# Fitting a nanobody to a MerR family regulator

How does a binder grip a surface that combines charged glutamates with oily side chains? Carboxylates need polar partners when they lose their water, while hydrophobic groups need close packing. This largely helical site on a MerR family transcriptional regulator from Bacillota poses both problems.

The target sequence: MSTIKEVSAESGISPYTLRYYEREGILPGVKRDPSGNRLYDEESLEWLNFILALRSTGMPLAKIKEYVDLYREGESTLKKRKQMMLEHKKKVEKDLAETYRYLEQINYKLALYDLQEKGAFLKLP

The starting nanobody: QVQLQESGGGLVQPGSSLRLSCAASGFLFTFYYMAWVRQAPGKGPEWVSSISRSGSKTWYATSVKGRFSISRDNPSKTLYLQMNSLRPEDSAVYYCARLDYSFFLVQIDYRGQGTQVTVSS

Predicted complex (target, then binder):
């Protein structure tokens, strides 16, 4: 069992955010000691790691909460959970394509600077 | 600073058993999945076994399944590998590894100096 202080220090997630995840039902199953202090067991740390992984891909907290709610309903929601991941994959693919387009714009600007450094008649901002 | 110190290797005959230990310090041991990885001379690293935070779930490479047993003692921050029915092809340097487990990727972020296991007839 780990304390909120230990989990916060190791994960880099503030105690405020950990408490928020619990309050909003995003992080289920947080236990308490006799004094009321939060305790994180293996299951809650698995959930936290999963939540953080989804967050790192840009999934909104509301969607993560929806996924948690579906998972807690049991295996009957497996197809719905897969569909959520497919939709998120499409969103990430769209963002990747847009980011690549932005990279191409930056590369074009850098090429113009290269020409200006070699004496081309360009005025650049 | 993360430290992983392996011990318990040695020179043994085929069919023997060995128990490897890994003492961990400098991090919250119970926060991480742990693994054993081995590397034989002239070969790349080979994953051997992994274990979940509590030790409730374990995974094994096909080459060692049924012969090796991974375990951990979280109060003492120690990882173990029980190796039974050792074969010459098990000869390698065995490394204790900490896993940076994200749902999408599992990567080794730290490993120790290793302990030599040599199985020779």
């Amino acid at each position: 069992m780990s304390t909120i202080k230990e989990v916060s220090a190791e994960s880099g997630i503030s105690p405020y955010t950990l408490r928020y995840y619990e309050r909003e039902g995003i992080l289920p199953g947080v236990k308490r000691d006799p004094s009321g202090n939060r305790l994180y067991d293996e299951e809650s740390l698995e959930w936290l790691n999963f939540i953080l992984a989804l967050r790192s891909t840009g999934m909104p907290l509301a969607k993560i909460k929806e996924y948690v709610d579906l998972y807690r309903e049991g295996e009957s929601t497996l197809k719905k959970r897969k569909q959520m991941m497919l939709e998120h994959k499409k969103k990430v693919e769209k963002d990747l394509a847009e980011t690549y387009r932005y990279l191409e714009q930056i590369n074009y600007k850098l090429a113009l600077y290269d020409l200006q450094e070699k004496g081309a008649f360009l005025k650049l901002p | 600073q993360v430290q992983l110190q392996e011990s318990g290797g040695g020179l043994v005959q085929p069919g023997s058993s060995l128990r490897l230990s890994c003492a961990a310090s400098g991090f919250l041991f119970t926060f991480y999945y742990m693994a054993w990885v081995r590397q034989a001379p002239g070969k790349g690293p080979e994953w051997v076994s992994s274990i979940s935070r509590s030790g409730s779930k374990t995974w094994y490479a096909t080459s060692v399944k049924g012969r090796f047993s991974i375990s951990r003692d979280n109060p003492s921050k120690t990882l173990y590998l029980q190796m039974n029915s050792l074969r010459p092809e098990d000869s390698a340097v065995y490394y204790c590894a900490r896993l940076d487990y994200s749902f999408f990727l599992v990567q080794i972020d730290y490993r120790g100096q290793g302990t030599q296991v040599t199985v020779s007839s």

All structures and effects described here come from computation, and none from experiment. Residues are numbered sequentially along each chain, without an antibody numbering scheme.

At the start, the nanobody's CDR1 loop lies around target E10, CDR2 meets target E42 and E46, and CDR3 reaches target N49, F50, A53, L54 and T57. Each mutant is built from and compared with the working design, the highest ranked so far.

1. What does F31Y/Y32N/F103Y do? The predicted effect is negative. In the starting binder, F31 rests against target E10, S11 and L45, Y32 hydrogen-bonds to target E10, and F103 lies on target F50. The mutant cannot be placed reliably, so its new contacts are unknown and no single change can be blamed.

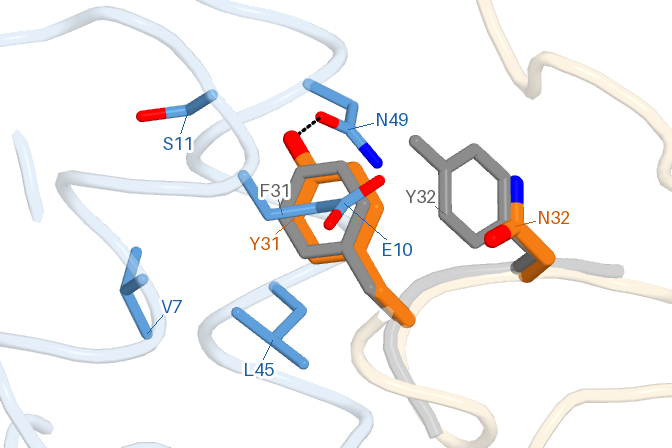
Binder changes F31Y/Y32N near target E10, S11 and L45, with old side chains gray, new ones orange and target residues blue. Throughout, dashed lines are the polar contacts of just the one model drawn; a bond that most other predictions lack is treated as absent in the text.

2. How does F27S, in CDR1, fare alone? It ranks lower. Binder F27 only grazes target E10, yet with serine there the model finds no dependable binding arrangement. The contacts do not explain this, though the ring may help support the shape of CDR1.

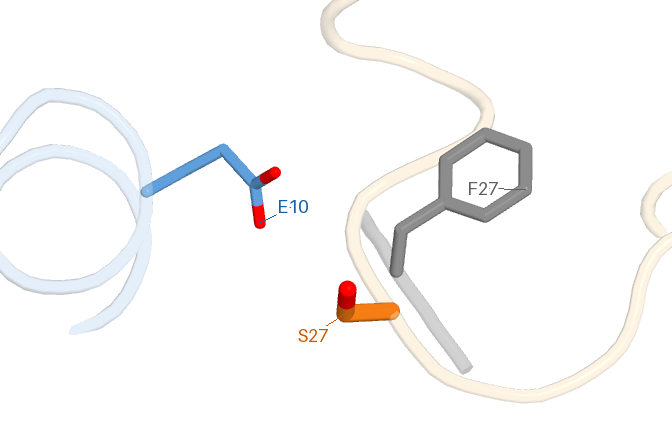
Binder F27S beside target E10, with the mutant laid onto the working design's pose.

3. What happens with the smaller, polar side chains of L28N/Y32S/Y101N? Predicted affinity decreases. Binder L28 packs against target E6 and E10, Y32 bonds to target E10, and Y101 shares a backbone hydrogen bond with target N49. Lost packing surface is a plausible cause, but the mutant's position is too uncertain to confirm it.

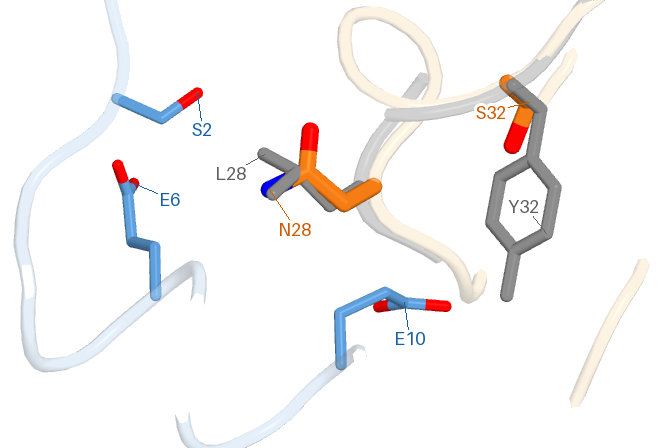
Binder L28N/Y32S near target S2, E6 and E10, overlaid on the working design's pose.

4. Does F31K suit the neighborhood of target E10? The calculation disfavors it, and the start remains the working design. Lysine could in principle pair with the glutamate, but no convincing complex emerges. The original ring also covers target S11 and L45, which suggests that broad packing matters more here than opposite charge.

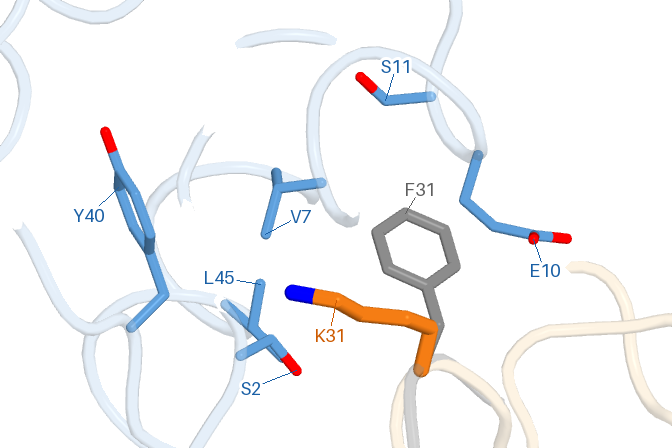
Binder F31K among target V7, E10, S11 and L45, superimposed on the working design's pose.

5. What is the effect of V106Y in CDR3? Predicted affinity increases, and this becomes the working design. Valine has no stable contact with the target, whereas tyrosine lies against target E46 and hydrogen-bonds to it. Its longer reach and hydroxyl probably account for the gain. Nearby, binder R53 adds a backbone hydrogen bond with target E42, Y101 settles against target A53, and F104 replaces binder F103 on target F50.

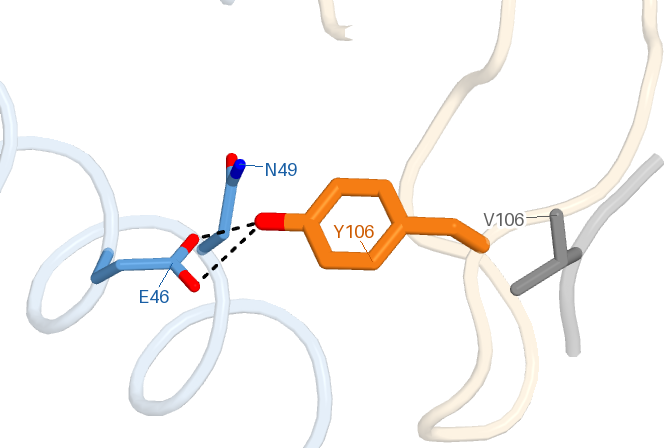
Binder V106Y with target E46 and N49.

6. Where does F27L/Y101G/F104I rank? Far lower. Three aromatic rings go at once: peripheral binder F27, Y101 from target N49 and A53, and F104 from target F50, A53, L54 and T57. Glycine and isoleucine would presumably cover less of this mostly hydrophobic patch, although the model gives no trustworthy placement in which to check.

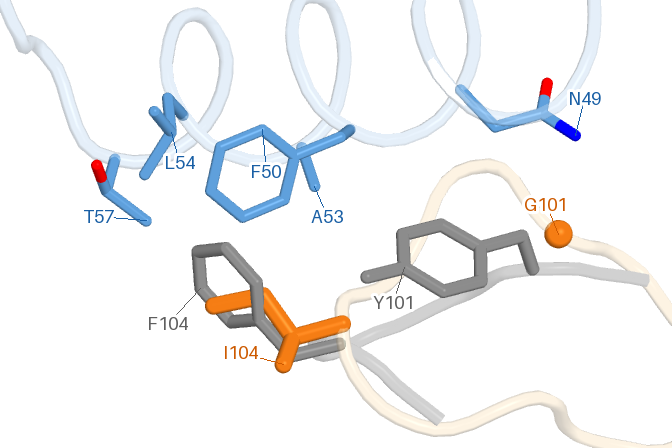
Binder Y101G/F104I facing target N49, F50, A53, L54 and T57.

7. How does the calculation treat F27R/F31V/Y106S? It strongly disfavors the mutant and leaves its docking unresolved. Valine offers less surface than binder F31 to target E10, S11 and L45, and serine is probably too short to reach target E46 as Y106 does. Either loss could contribute, as could the new charge at binder position 27.

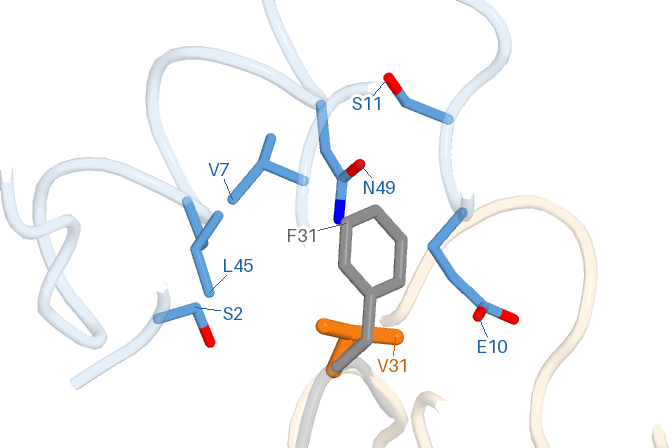
Binder F31V near target E10, S11 and L45, laid onto the working design's pose.

8. What do the lysines of F27K/F31K/S54K do on this acidic surface? The predicted effect is strongly negative. Besides removing the CDR1 rings near target E10, the mutant replaces binder S54, which hydrogen-bonds to target E42 through both backbone and side chain. No clear binding mode results. A long, flexible lysine may be a poor substitute for such a close polar fit.

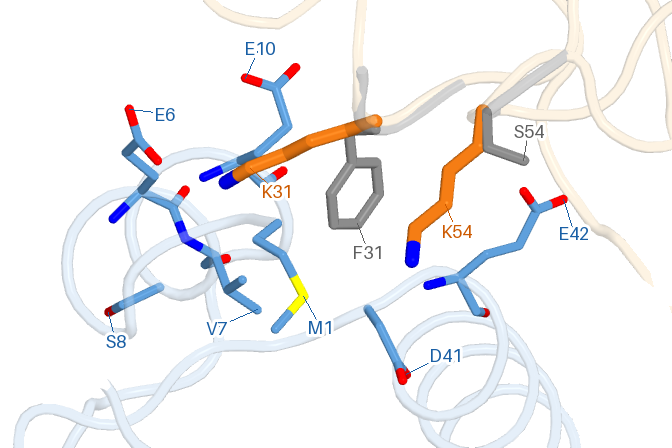
Binder F31K/S54K near target E6, E10, D41 and E42, overlaid on the working design's pose.

9. What about T30W/F31H/R53N? Predicted affinity decreases sharply, so the V106Y mutant remains the working design. Binder T30 only brushes target S2 and L45, F31 packs around target E10, and R53 lies along target E42 and L45 while forming a salt bridge with target E46. The new contacts cannot be read with confidence. Crowding by tryptophan and reduced packing at the other positions are both possible.

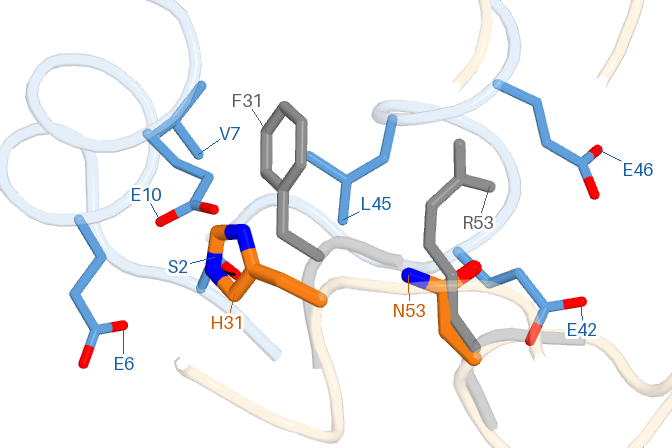
Binder F31H/R53N with target E10, E42, L45 and E46.

10. How does R53Y/D100K/Y106R compare? It is computed to be favorable, and all three changes carry forward. Binder Y53 keeps the backbone bond with target E42, packs against target E42, L45 and E46, and hydrogen-bonds to target N49. The salt bridge with target E46 passes from binder R53 to R106. Binder K100, like the aspartate before it, makes no lasting contact, though its charge may suit the acidic target at a distance. Binder T30 and S56 also gain hydrogen bonds to target S2 and E42, respectively. The credit belongs to the combination.

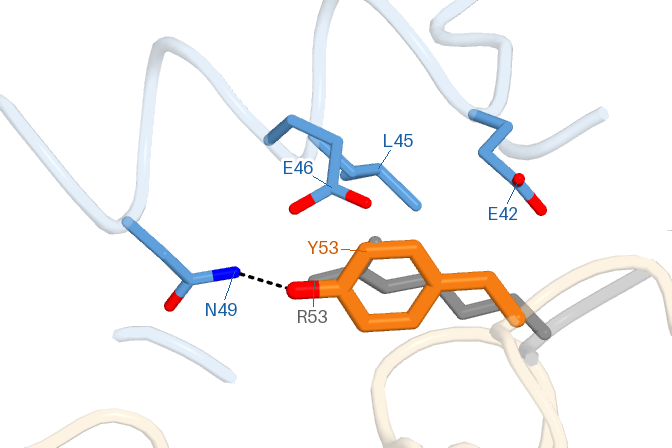
Binder R53Y with target E42, L45, E46 and N49.

11. What follows from S52N/K57R/Y101N? The mutant ranks lower and is set aside. Binder N52 preserves serine's hydrogen bond to target E42, while R57 loses lysine's faint contact with target E42 and E46. Binder N101 still meets target N49 but no longer covers target F50 and A53, although binder F103 returns to F50. Binder Y53 and S54 also lose their backbone bonds with target E42. Reduced coverage and a looser CDR2 may both contribute.

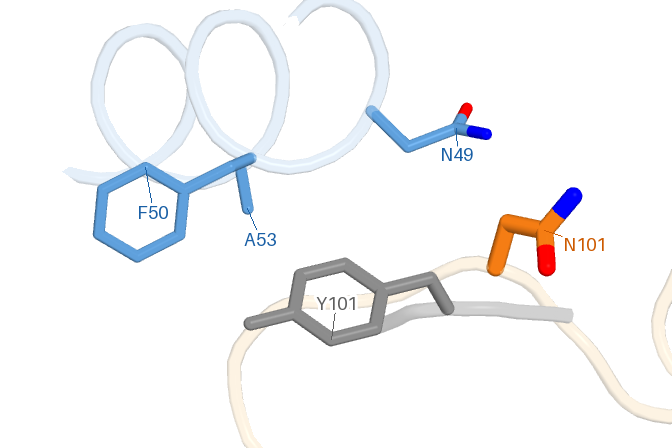
Binder Y101N beside target N49, F50 and A53.

12. Which way does L28I/Y33R/F104I move the prediction? It is computed to be very unfavorable. In the working design, L28 sits on target E6 and E10, Y33 packs against and bonds to target E46, and F104 spans the hydrophobic patch. Isoleucine branches closer to the backbone, and arginine lacks tyrosine's ring, so shape may be the problem. Without a reliable model of the complex, the changes cannot be assessed individually.

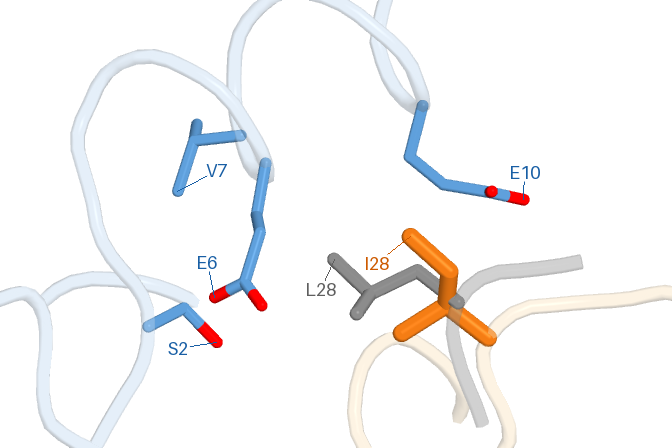
Binder L28I near target S2, E6, V7 and E10.

13. What is the verdict on Y53H/F103G/R106Y? The calculation favors it, making it the working design. Binder H53 retains the backbone bond with target E42 and the packing against target E42 and L45, but gives up target E46 and N49. Binder position 103 has no steady contact before or after, and Y106 only skims target E46, where arginine made a salt bridge. These contacts do not explain the gain, which might involve a different shape or flexibility of CDR3.

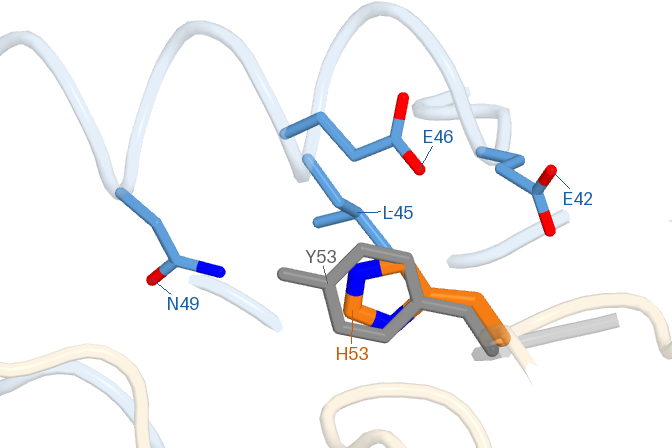
Binder Y53H with target E42, L45, E46 and N49.

14. How is F27K/Y33K/G55K ranked? Far below the working design, and with no well-defined complex. Binder F27 and G55 lie at the margins of target E10 and E42, respectively, while Y33 both packs against and hydrogen-bonds to target E46. Added positive charge apparently cannot make up for what is removed, which may include glycine's backbone freedom as well as the rings.

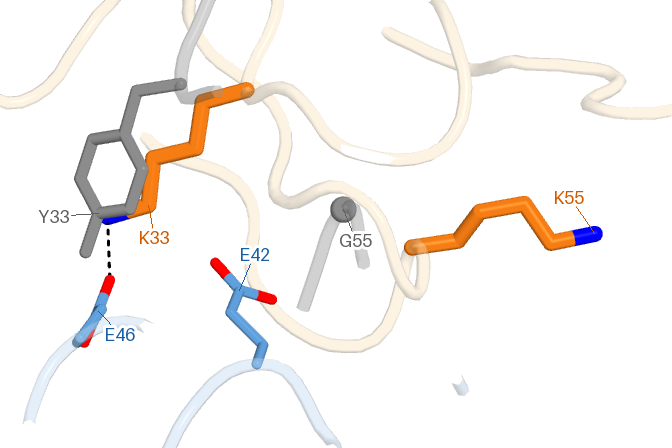
Binder Y33K/G55K near target E42 and E46.

15. What does H53R/G55R/Y101I bring? The predicted effect is strongly negative, and none of the changes is kept. Binder R53 still lies against target E42 and L45 but lacks the backbone bond with E42, and R55 finds no steady partner. Binder I101 keeps target N49 while losing target F50 and A53, and the bond from binder T30 to target S2 disappears. Neither arginine forms a salt bridge, so little seems to offset these losses.

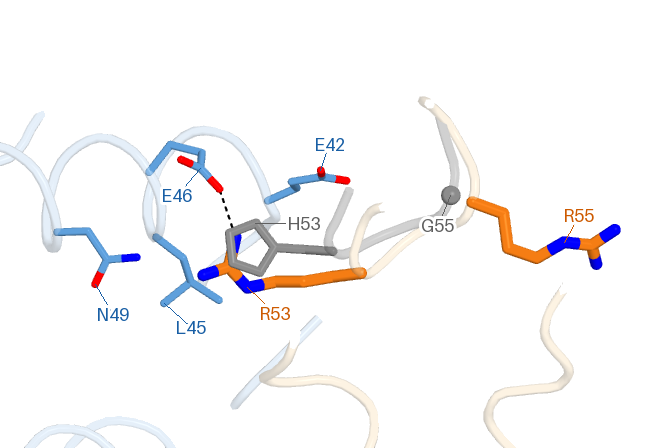
Binder H53R/G55R with target E42, L45, E46 and N49.

The best design of the series is mutant 13, which differs from the start by R53H/D100K/F103G/V106Y. It ranks far higher than the start, and its interface is predicted with confidence.

Its sequence: QVQLQESGGGLVQPGSSLRLSCAASGFLFTFYYMAWVRQAPGKGPEWVSSISHSGSKTWYATSVKGRFSISRDNPSKTLYLQMNSLRPEDSAVYYCARLKYSGFLYQIDYRGQGTQVTVSS

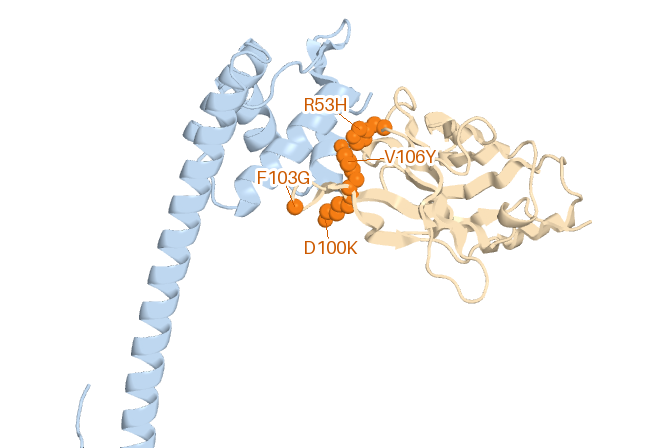
The final complex, with the target pale blue, the binder pale orange and the side chains that differ from the start as orange spheres.

So what does this target want? Around target E10, the predictions favor hydrophobic and aromatic packing from binder L28, F31 and Y32, with hydrogen bonds from Y32 and the L28 backbone. They also prefer phenylalanine to serine at binder position 27, despite its slight contact. At target E42, the favored design uses small hydrogen-bond donors, binder S52, S54 and S56, alongside a ring at position 53 that also covers target L45. Both tyrosine and histidine appear there in favored combinations.

Target E46 is met by binder Y33 and, in the final model, a salt bridge from binder K57. At nearby binder position 106, the predictions favor a long side chain with a polar end: tyrosine outranks valine in isolation, and arginine features in a favored combination. Across target F50, A53 and L54, they favor the broad rings of binder Y101 and F104.

What the predictions disfavor is shrinking the aromatic residues that carry the interface, or replacing well-fitted side chains with lysine or arginine simply because the target is acidic. Most of that evidence comes from combined changes, so it is firmer as a pattern than as a rule for any one position.